# Fitting a helical minibinder to a Streptomyces serine/threonine protein kinase

The site on this Streptomyces kinase posed a problem of mixed chemistry. Its exposed nonpolar side chains lay among charged residues and loops rich in backbone hydrogen-bonding groups, so a binder had to cover the former without stranding the latter. All structures and binding effects were computed, not measured, and may be mistaken.

Target sequence: MGTWKGAGPGSPAGDGIVNARTSKVTVTVTLHAADRGEIVGRQVSHVTEDGTGRDLGCTETLSLRETHGTSMVFEAVSSAPTAPSADVVCVRGNLYTLAKTGADTLTLGNEGSQTTGSPSRLARSS

Starting binder sequence: QEIILASGIFEEYIILIARPILQRKYGRPVSKEEVKKALRNGEVTYDELIKGLEEYKDNKKVRKALKLVKKARRRQ

Predicted starting complex, target first:
């Protein structure tokens, strides 16, 4: 399967679910072959908080919930702070929709992180 | 639930907890605005919010939100 990465502008106005002002979001999704109901991969987010530099990102274990053609629905069955020392609440149970939109491209069809400004386009890195 | 939604800090953590609860009910991803609408309409019970918030009560802001939700439940 592979690893896909993307970067987005964050939420400089603090208008996401988490109200913190952020300036950079990076997302890495690593996927492997799986049947519905099985663990399919892992999503690592790094989210830079303005003023502090704290990483507000979450690392999530993904299960494959549904497939429909080239699109998939993942559920984050666990979620924990990417930076262990950060005072960040990472809530499990989020749903993510990903579509395979090219040989090396995934599109994140729903903002799947707690923070607005996550990338919508992920490019294969390996 | 309008008092809960009026607080920026508590609204943030209540919305954060409510979203996966609603996604499980709807069977699909939901937006922040759908969560807010569902909260105003009472589609998530106080007991569901409390159960969700208690999972993360090591965080002090979650504990503040939990206290607010418990107080609101006592008023109904």
């Amino acid at each position: 399967m592979g690893t896909w990465k993307g970067a987005g502008p964050g939420s400089p106005a603090g208008d996401g679910i988490v109200n913190a002002r952020t300036s950079k979001v990076t997302v890495t999704v690593t996927l492997h072959a799986a049947d519905r109901g099985e663990i399919v991969g892992r999503q690592v987010s790094h989210v830079t908080e303005d003023g502090t530099g704290r990483d507000l990102g979450c690392t999530e274990t993904l299960s494959l919930r549904e497939t429909h053609g080239t699109s998939m629905v993942f559920e984050a069955v666990s979620s924990a702070p990417t930076a262990p020392s950060a005072d960040v609440v990472c809530v499990r149970g989020n749903l993510y929709t990903l579509a395979k939109t090219g040989a090396d491209t995934l599109t994140l069809g729903n903002e799947g992180s707690q923070t607005t400004g996550s990338p919508s386009r992920l490019a294969r890195s390996s | 639930q309008e008092i809960i939604l009026a607080s920026g800090i508590f609204e943030e953590y209540i919305i954060l907890i409510a979203r996966p609860i609603l996604q499980r009910k709807y069977g699909r991803p939901v937006s922040k605005e759908e969560v807010k609408k569902a909260l105003r309409n009472g589609e998530v019970t106080y007991d569901e919010l409390i159960k969700g918030l208690e999972e993360y009560k090591d965080n002090k802001k979650v504990r503040k939100a939990l206290k607010l939700v418990k107080k609101a439940r006592r008023r109904q």

The starting binder, which served as the first lead, laid helix 2 across target Ile17, Val89, Val91 and Leu95, while helix 4 met target Arg92. Each variant was made from the current lead, and its edits were carried forward only if it replaced that lead.

## 1. Binder positions 19, 20 and 29

Carrying Arg19Asp, Pro20His and Pro29Phe, the binder was predicted to be impaired relative to the current lead. In helix 2, Asp19 exchanged a hydrogen bond to the target Glu111 backbone for bonds to Ser113 and Gln114, and His20 left target Val91. Loop residue Phe29 spread well beyond target Leu95, but nonpolar contacts lost elsewhere may have outweighed this.

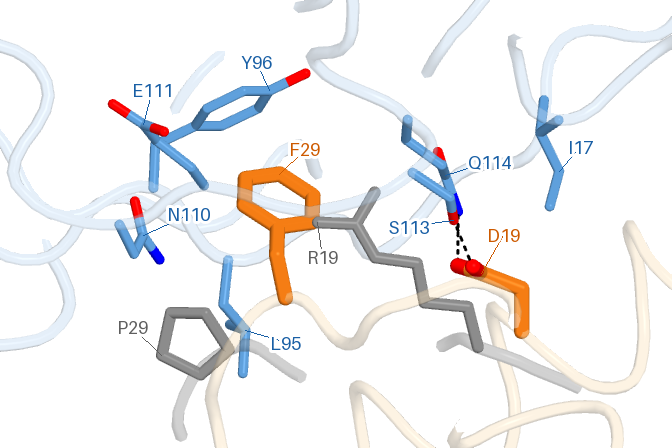
Pro29Phe and Arg19Asp near target Leu95, Glu111 and Gln114, with old side chains gray, new ones orange and target residues blue. Only one of the repeated predictions is pictured each time, with dashes for its possible hydrogen bonds; the text counts only contacts that most of the models share.

## 2. Binder positions 16, 23 and 32

When Leu16Ile, Gln23Arg and Lys32Leu were made, predicted binding went down sharply. The branched Ile16 no longer reached target Ile17 or Val89, and Leu32, in helix 3, lost lysine's hydrogen bond to the target Gly16 backbone. Arg23 formed a salt bridge with target Glu75 but approached target Arg65, a possible source of repulsion.

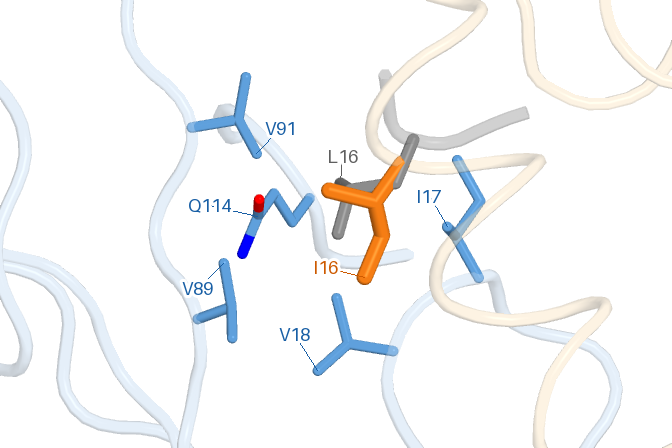
Leu16Ile near target Ile17, Val89 and Val91.

## 3. Binder positions 12, 17 and 55

Glu12Ile, Ile17Phe and Glu55Gln together were predicted to reduce affinity. Ile12 kept glutamate's contacts, and Phe17 added target Val89 to its contact with Val91. However, binder Pro20 and Tyr56 each lost a valine contact, and neutral Gln55 reduced the salt bridge with target Arg92 to a hydrogen bond. Either loss may have contributed.

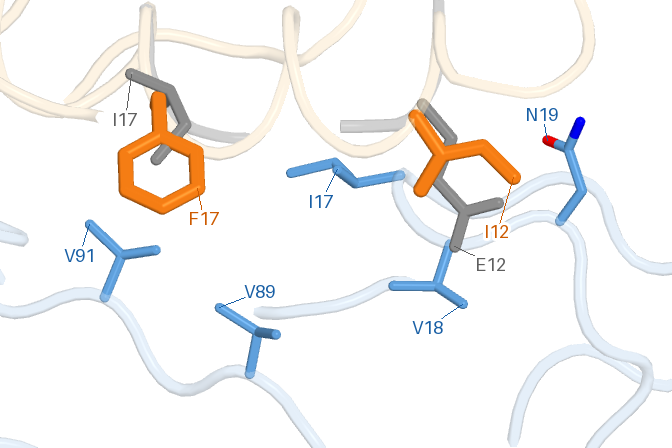
Glu12Ile and Ile17Phe near target Val18, Asn19, Val89 and Val91.

## 4. Binder positions 11, 12 and 32

With Glu11Ala, Glu12Arg and Lys32Tyr, the binder outperformed the current lead in the predictions and replaced it. Tyr32 gave up the bond to the target Gly16 backbone but lay against target Ile17 and Gln114, perhaps covering this loop surface better than lysine. Position 11 had no lasting contact, Arg12 only grazed the target, and binder Leu16 lost packing, so the contacts explained the gain only partly.

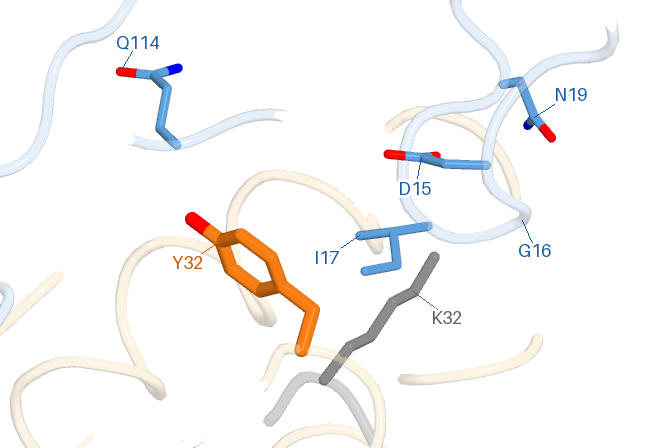
Lys32Tyr near target Gly16, Ile17 and Gln114.

## 5. Binder positions 14, 23 and 30

For the Ile14Leu, Gln23Arg and Val30Ile variant, predicted affinity declined steeply. Positions 14 and 30 made little or no target contact. Arg23 lost glutamine's hydrogen bond to target Asn94 and again sat by target Glu75 and Arg65. Its presence in a second large decline suggested that a long cation fitted poorly here, despite the salt bridge.

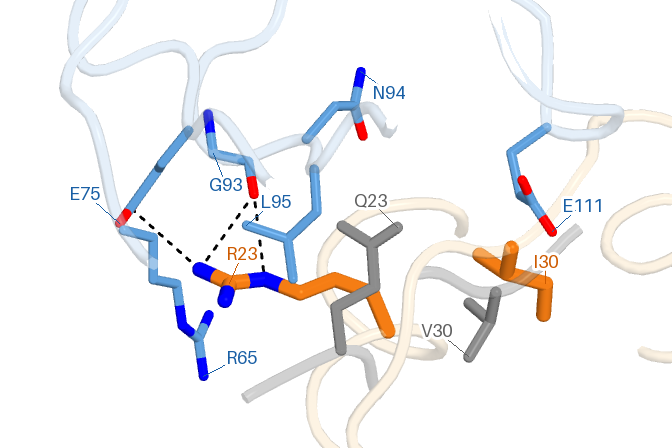
Gln23Arg and Val30Ile near target Arg65, Glu75, Leu95 and Glu111.

## 6. Binder positions 12, 28 and 56

The binder with Arg12Gln, Arg28Ala and Tyr56Met was expected to bind less avidly than the current lead. Gln12 rested on target Val18, and position 28 remained peripheral. In helix 4, Met56 still covered target Val89 and Val91 but lost tyrosine's hydrogen bond to the Arg92 backbone, a plausible cost.

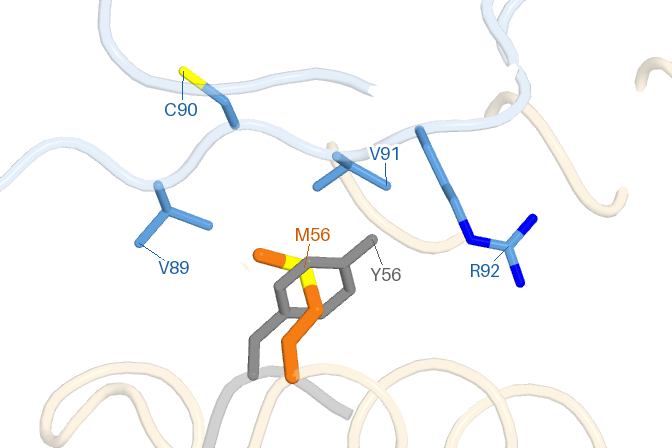
Tyr56Met near target Val89, Val91 and Arg92.

## 7. Binder positions 29, 55 and 56

Carrying Pro29Leu, Glu55Arg and Tyr56Val, the binder was severely impaired in predicted binding. Leu29 reached additional target residues, but Arg55 put a positive charge beside target Arg92 where a salt bridge had been. The short Val56 retained only target Val89. Helix 4 had thus lost both polar anchors, which probably mattered.

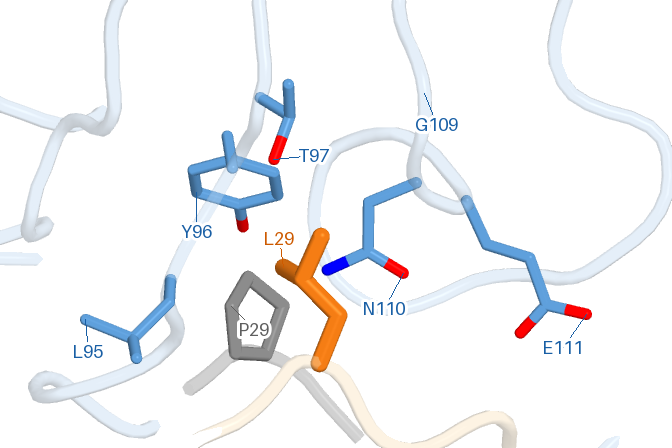
Pro29Leu near target Leu95, Tyr96 and Asn110.

## 8. Binder positions 12, 20 and 55

When Arg12Gln, Pro20Leu and Glu55Thr were introduced, computed binding went down. Gln12 was marginal to the interface. Leu20 kept target Val91 and Gly93 and added Asn94, although binder Ile17 lost Val91. Thr55, short and uncharged, made no lasting contact, and the missing salt bridge to target Arg92 offered one explanation.

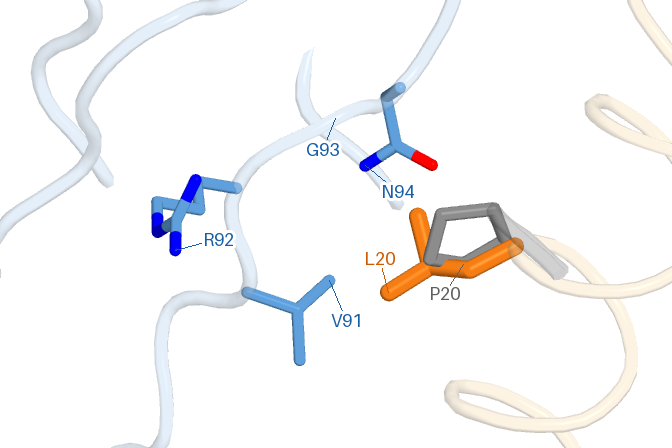
Pro20Leu near target Val91, Gly93 and Asn94.

## 9. Binder positions 29, 31 and 56

Pro29Ala, Ser31Tyr and Tyr56Phe were predicted to reduce affinity relative to the current lead. Ala29 kept target Leu95, and Tyr31 gained contact with target Asn110 and Glu111. Phe56 preserved the valine packing but had no hydroxyl to bond to the target Arg92 backbone. As with methionine, nonpolar coverage alone appeared insufficient, though no variant isolated this effect.

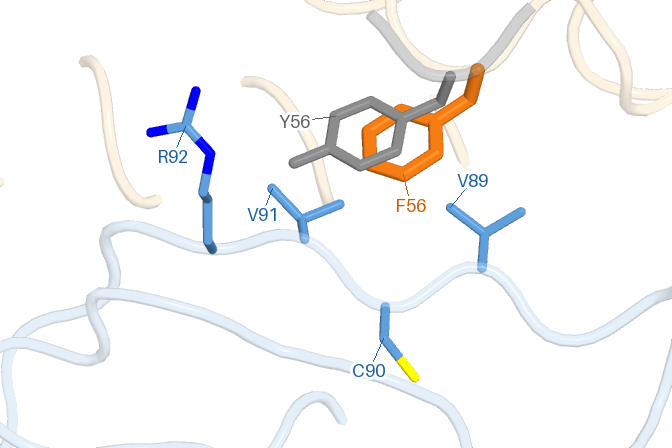
Tyr56Phe near target Val89, Val91 and Arg92.

## 10. Binder positions 7, 9 and 23

With Ser7Asn, Ile9Glu and Gln23Ala, the binder was predicted to outperform the current lead and took its place. Neither Asn7 nor Glu9 made lasting target contact. Ala23 lost the hydrogen bond to target Asn94 but kept Leu95, while binder Pro20 gained Asn94 and binder Arg24 paired with target Glu75, close to Arg65. A small side chain may have let helix 2 seat better, although the other edits could have contributed.

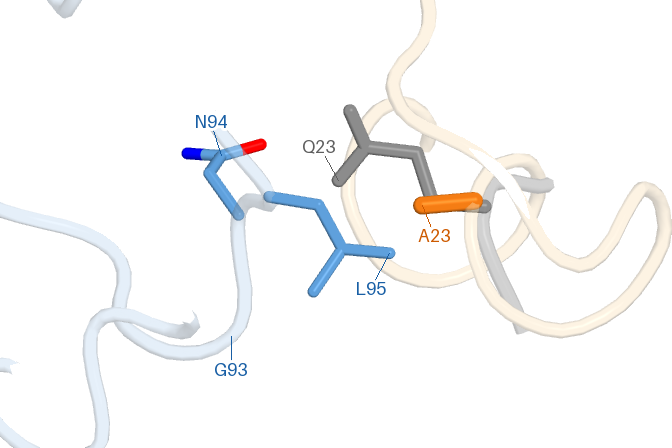
Gln23Ala near target Gly93, Asn94 and Leu95.

## 11. Binder positions 16, 19 and 32

For the Leu16Met, Arg19Lys and Tyr32Asn variant, modelled affinity declined. Met16 improved contact with target Val89 and Val91, and Lys19 kept the backbone bonds to target Glu111 and Ser113 but left Asn94. In the current lead, Tyr32 covered target Val18 and bonded to the Gln114 backbone. The smaller Asn32 only brushed them, which may have cost more than methionine gained.

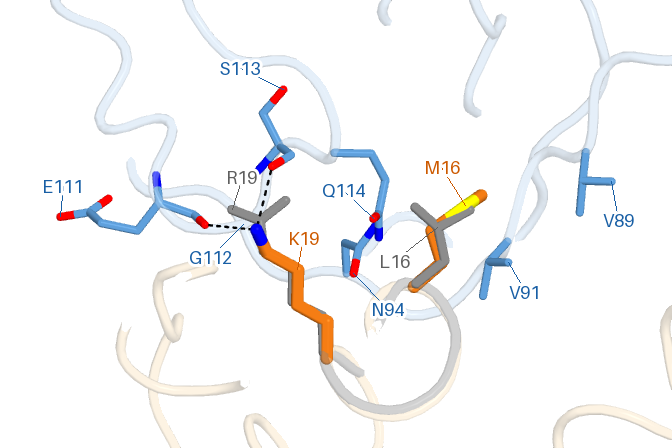
Arg19Lys and Leu16Met near target Val89, Val91, Glu111 and Ser113.

## 12. Binder positions 13, 20 and 28

The binder with Tyr13Ile, Pro20Ile and Arg28Glu was expected to bind far less avidly than the current lead. All three positions kept their target partners, so their own contacts did not explain the decline. Binder Tyr56 and Asn59 both lost target Val89, possibly because the branched replacements altered how the helices sat.

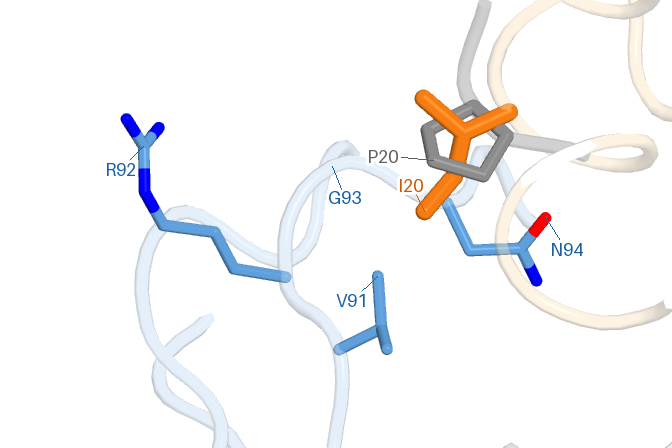
Pro20Ile near target Val91, Gly93 and Asn94.

## 13. Binder positions 19, 55 and 56

Carrying Arg19Tyr, Glu55Asp and Tyr56Arg, the binder was predicted to be greatly impaired. Asp55 preserved the salt bridge with target Arg92, but Tyr19 lost the bond to the target Glu111 backbone. Arg56 abandoned both target valines and the Arg92 backbone for a bond to the Cys90 backbone. The binder shifted on the target, consistent with weakened anchoring.

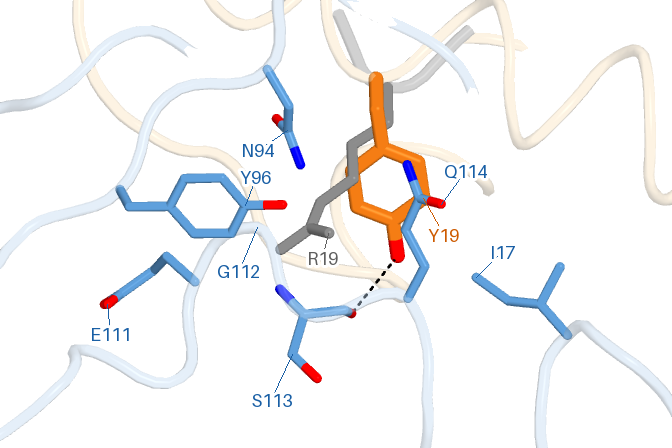
Arg19Tyr near target Ile17, Glu111, Ser113 and Gln114.

## 14. Binder positions 20, 23 and 59

When Pro20Gln, Ala23Glu and Asn59Lys were made, predicted binding fell sharply. Gln20 and Glu23 gained backbone bonds to target Arg92 and Leu95, respectively, but Gln20 left target Gly93 and Asn94. Loop residue Lys59 lost asparagine's hydrogen bond to target Asp87. The new bonds may not have repaid the cost of bringing long polar side chains against this surface.

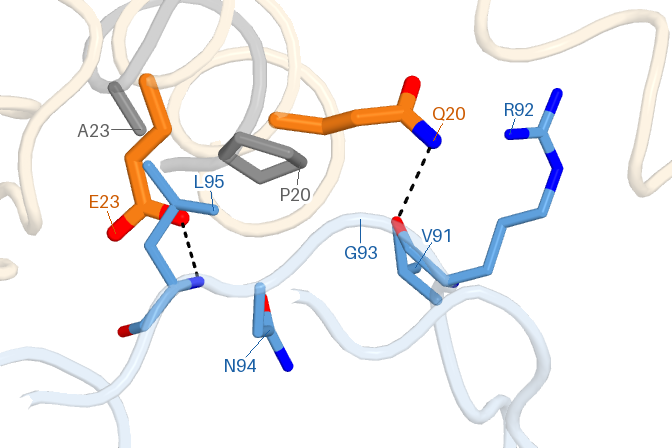
Pro20Gln and Ala23Glu near target Val91, Arg92 and Leu95.

## 15. Binder positions 12, 19 and 20

Arg12Glu, Arg19Asp and Pro20Glu were predicted to reduce affinity drastically. The variant could not be placed reliably on the target, so its contacts were unknown. Acidic groups at these helix 2 positions would plausibly suit neither the backbone carbonyls that Arg19 had engaged nor the nonpolar target Val91 beneath Pro20.

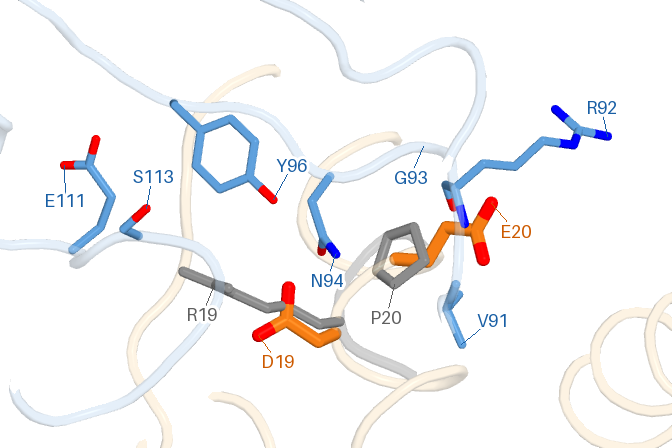
Arg19Asp and Pro20Glu, laid onto the earlier design's pose, near target Val91, Glu111 and Ser113.

## 16. Binder positions 20, 29 and 32

With Pro20Ser, Pro29Val and Tyr32Arg, the binder substantially underperformed the current lead in the predictions. Ser20 retained only target Gly93, Val29 lost target Val73, and Arg32 traded target Val18 and Gln114 for Ile17 and Thr116. Binder Arg19 and Arg24 also lost polar contacts, suggesting a generally looser fit.

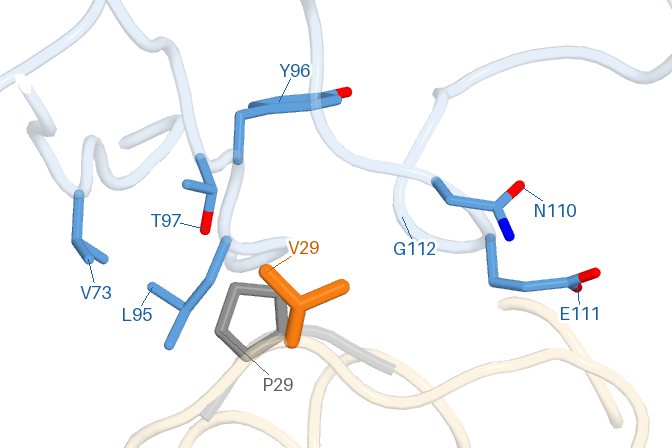
Pro29Val near target Val73, Leu95 and Tyr96.

## 17. Binder positions 19, 29 and 31

For the Arg19Thr, Pro29Met and Ser31Asn variant, computed affinity declined markedly. Thr19, probably too short, lost both backbone bonds to target Glu111 and Ser113. Met29 left target Val73 and Glu111, and Asn31 only skimmed Glu111, where serine had rested. All three edits therefore weakened contact with the same target loop.

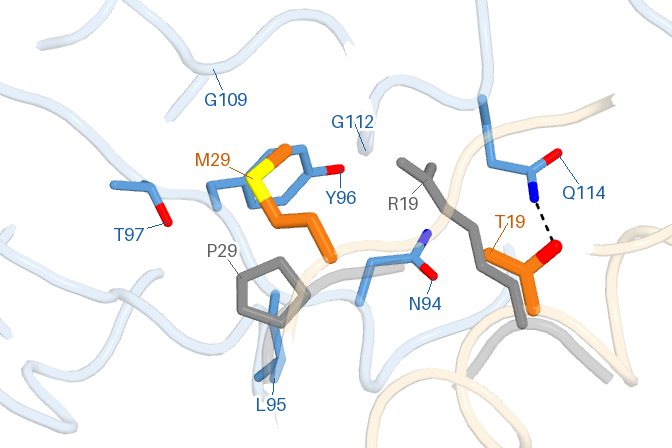
Pro29Met and Arg19Thr near target Asn94, Leu95, Tyr96 and Gln114.

## The final design and what the target favored

Variant 10 was the best design overall. It combined Glu11Ala, Glu12Arg and Lys32Tyr with Ser7Asn, Ile9Glu and Gln23Ala, and was predicted to bind far better than the starting binder, through a confidently modelled interface.

Final binder sequence: QEIILANGEFARYIILIARPILARKYGRPVSYEEVKKALRNGEVTYDELIKGLEEYKDNKKVRKALKLVKKARRRQ

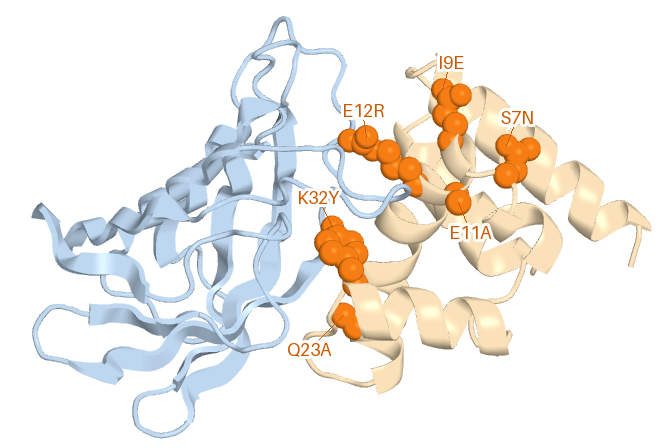
The final complex, with the target pale blue, the binder pale orange and side chains that differ from the start as orange spheres.

Because edits always came in groups, preferences at single positions remained inferences. The predictions favored nonpolar coverage of target Ile17, Val18, Val89 and Val91, supplied by binder residues including Tyr13, Ile15, Ile17 and Val62. Along target Gly93 to Leu95 they favored compact side chains, namely binder Pro20, Ala23 and Pro29.

Around this core, the predictions favored a long hydrogen-bond donor, binder Arg19, for the target Glu111 and Ser113 backbone, and an acid, binder Glu55, for target Arg92. Tyrosine suited binder positions 32 and 56, each combining valine packing with a hydrogen bond to the target backbone.

The predictions disfavored variants that replaced either interface proline or Arg19, put a long charged residue at position 23, removed the acid at 55 or lost the tyrosine at 56. Extra contacts were a poor guide by themselves, since several variants gained them and still fell in predicted affinity.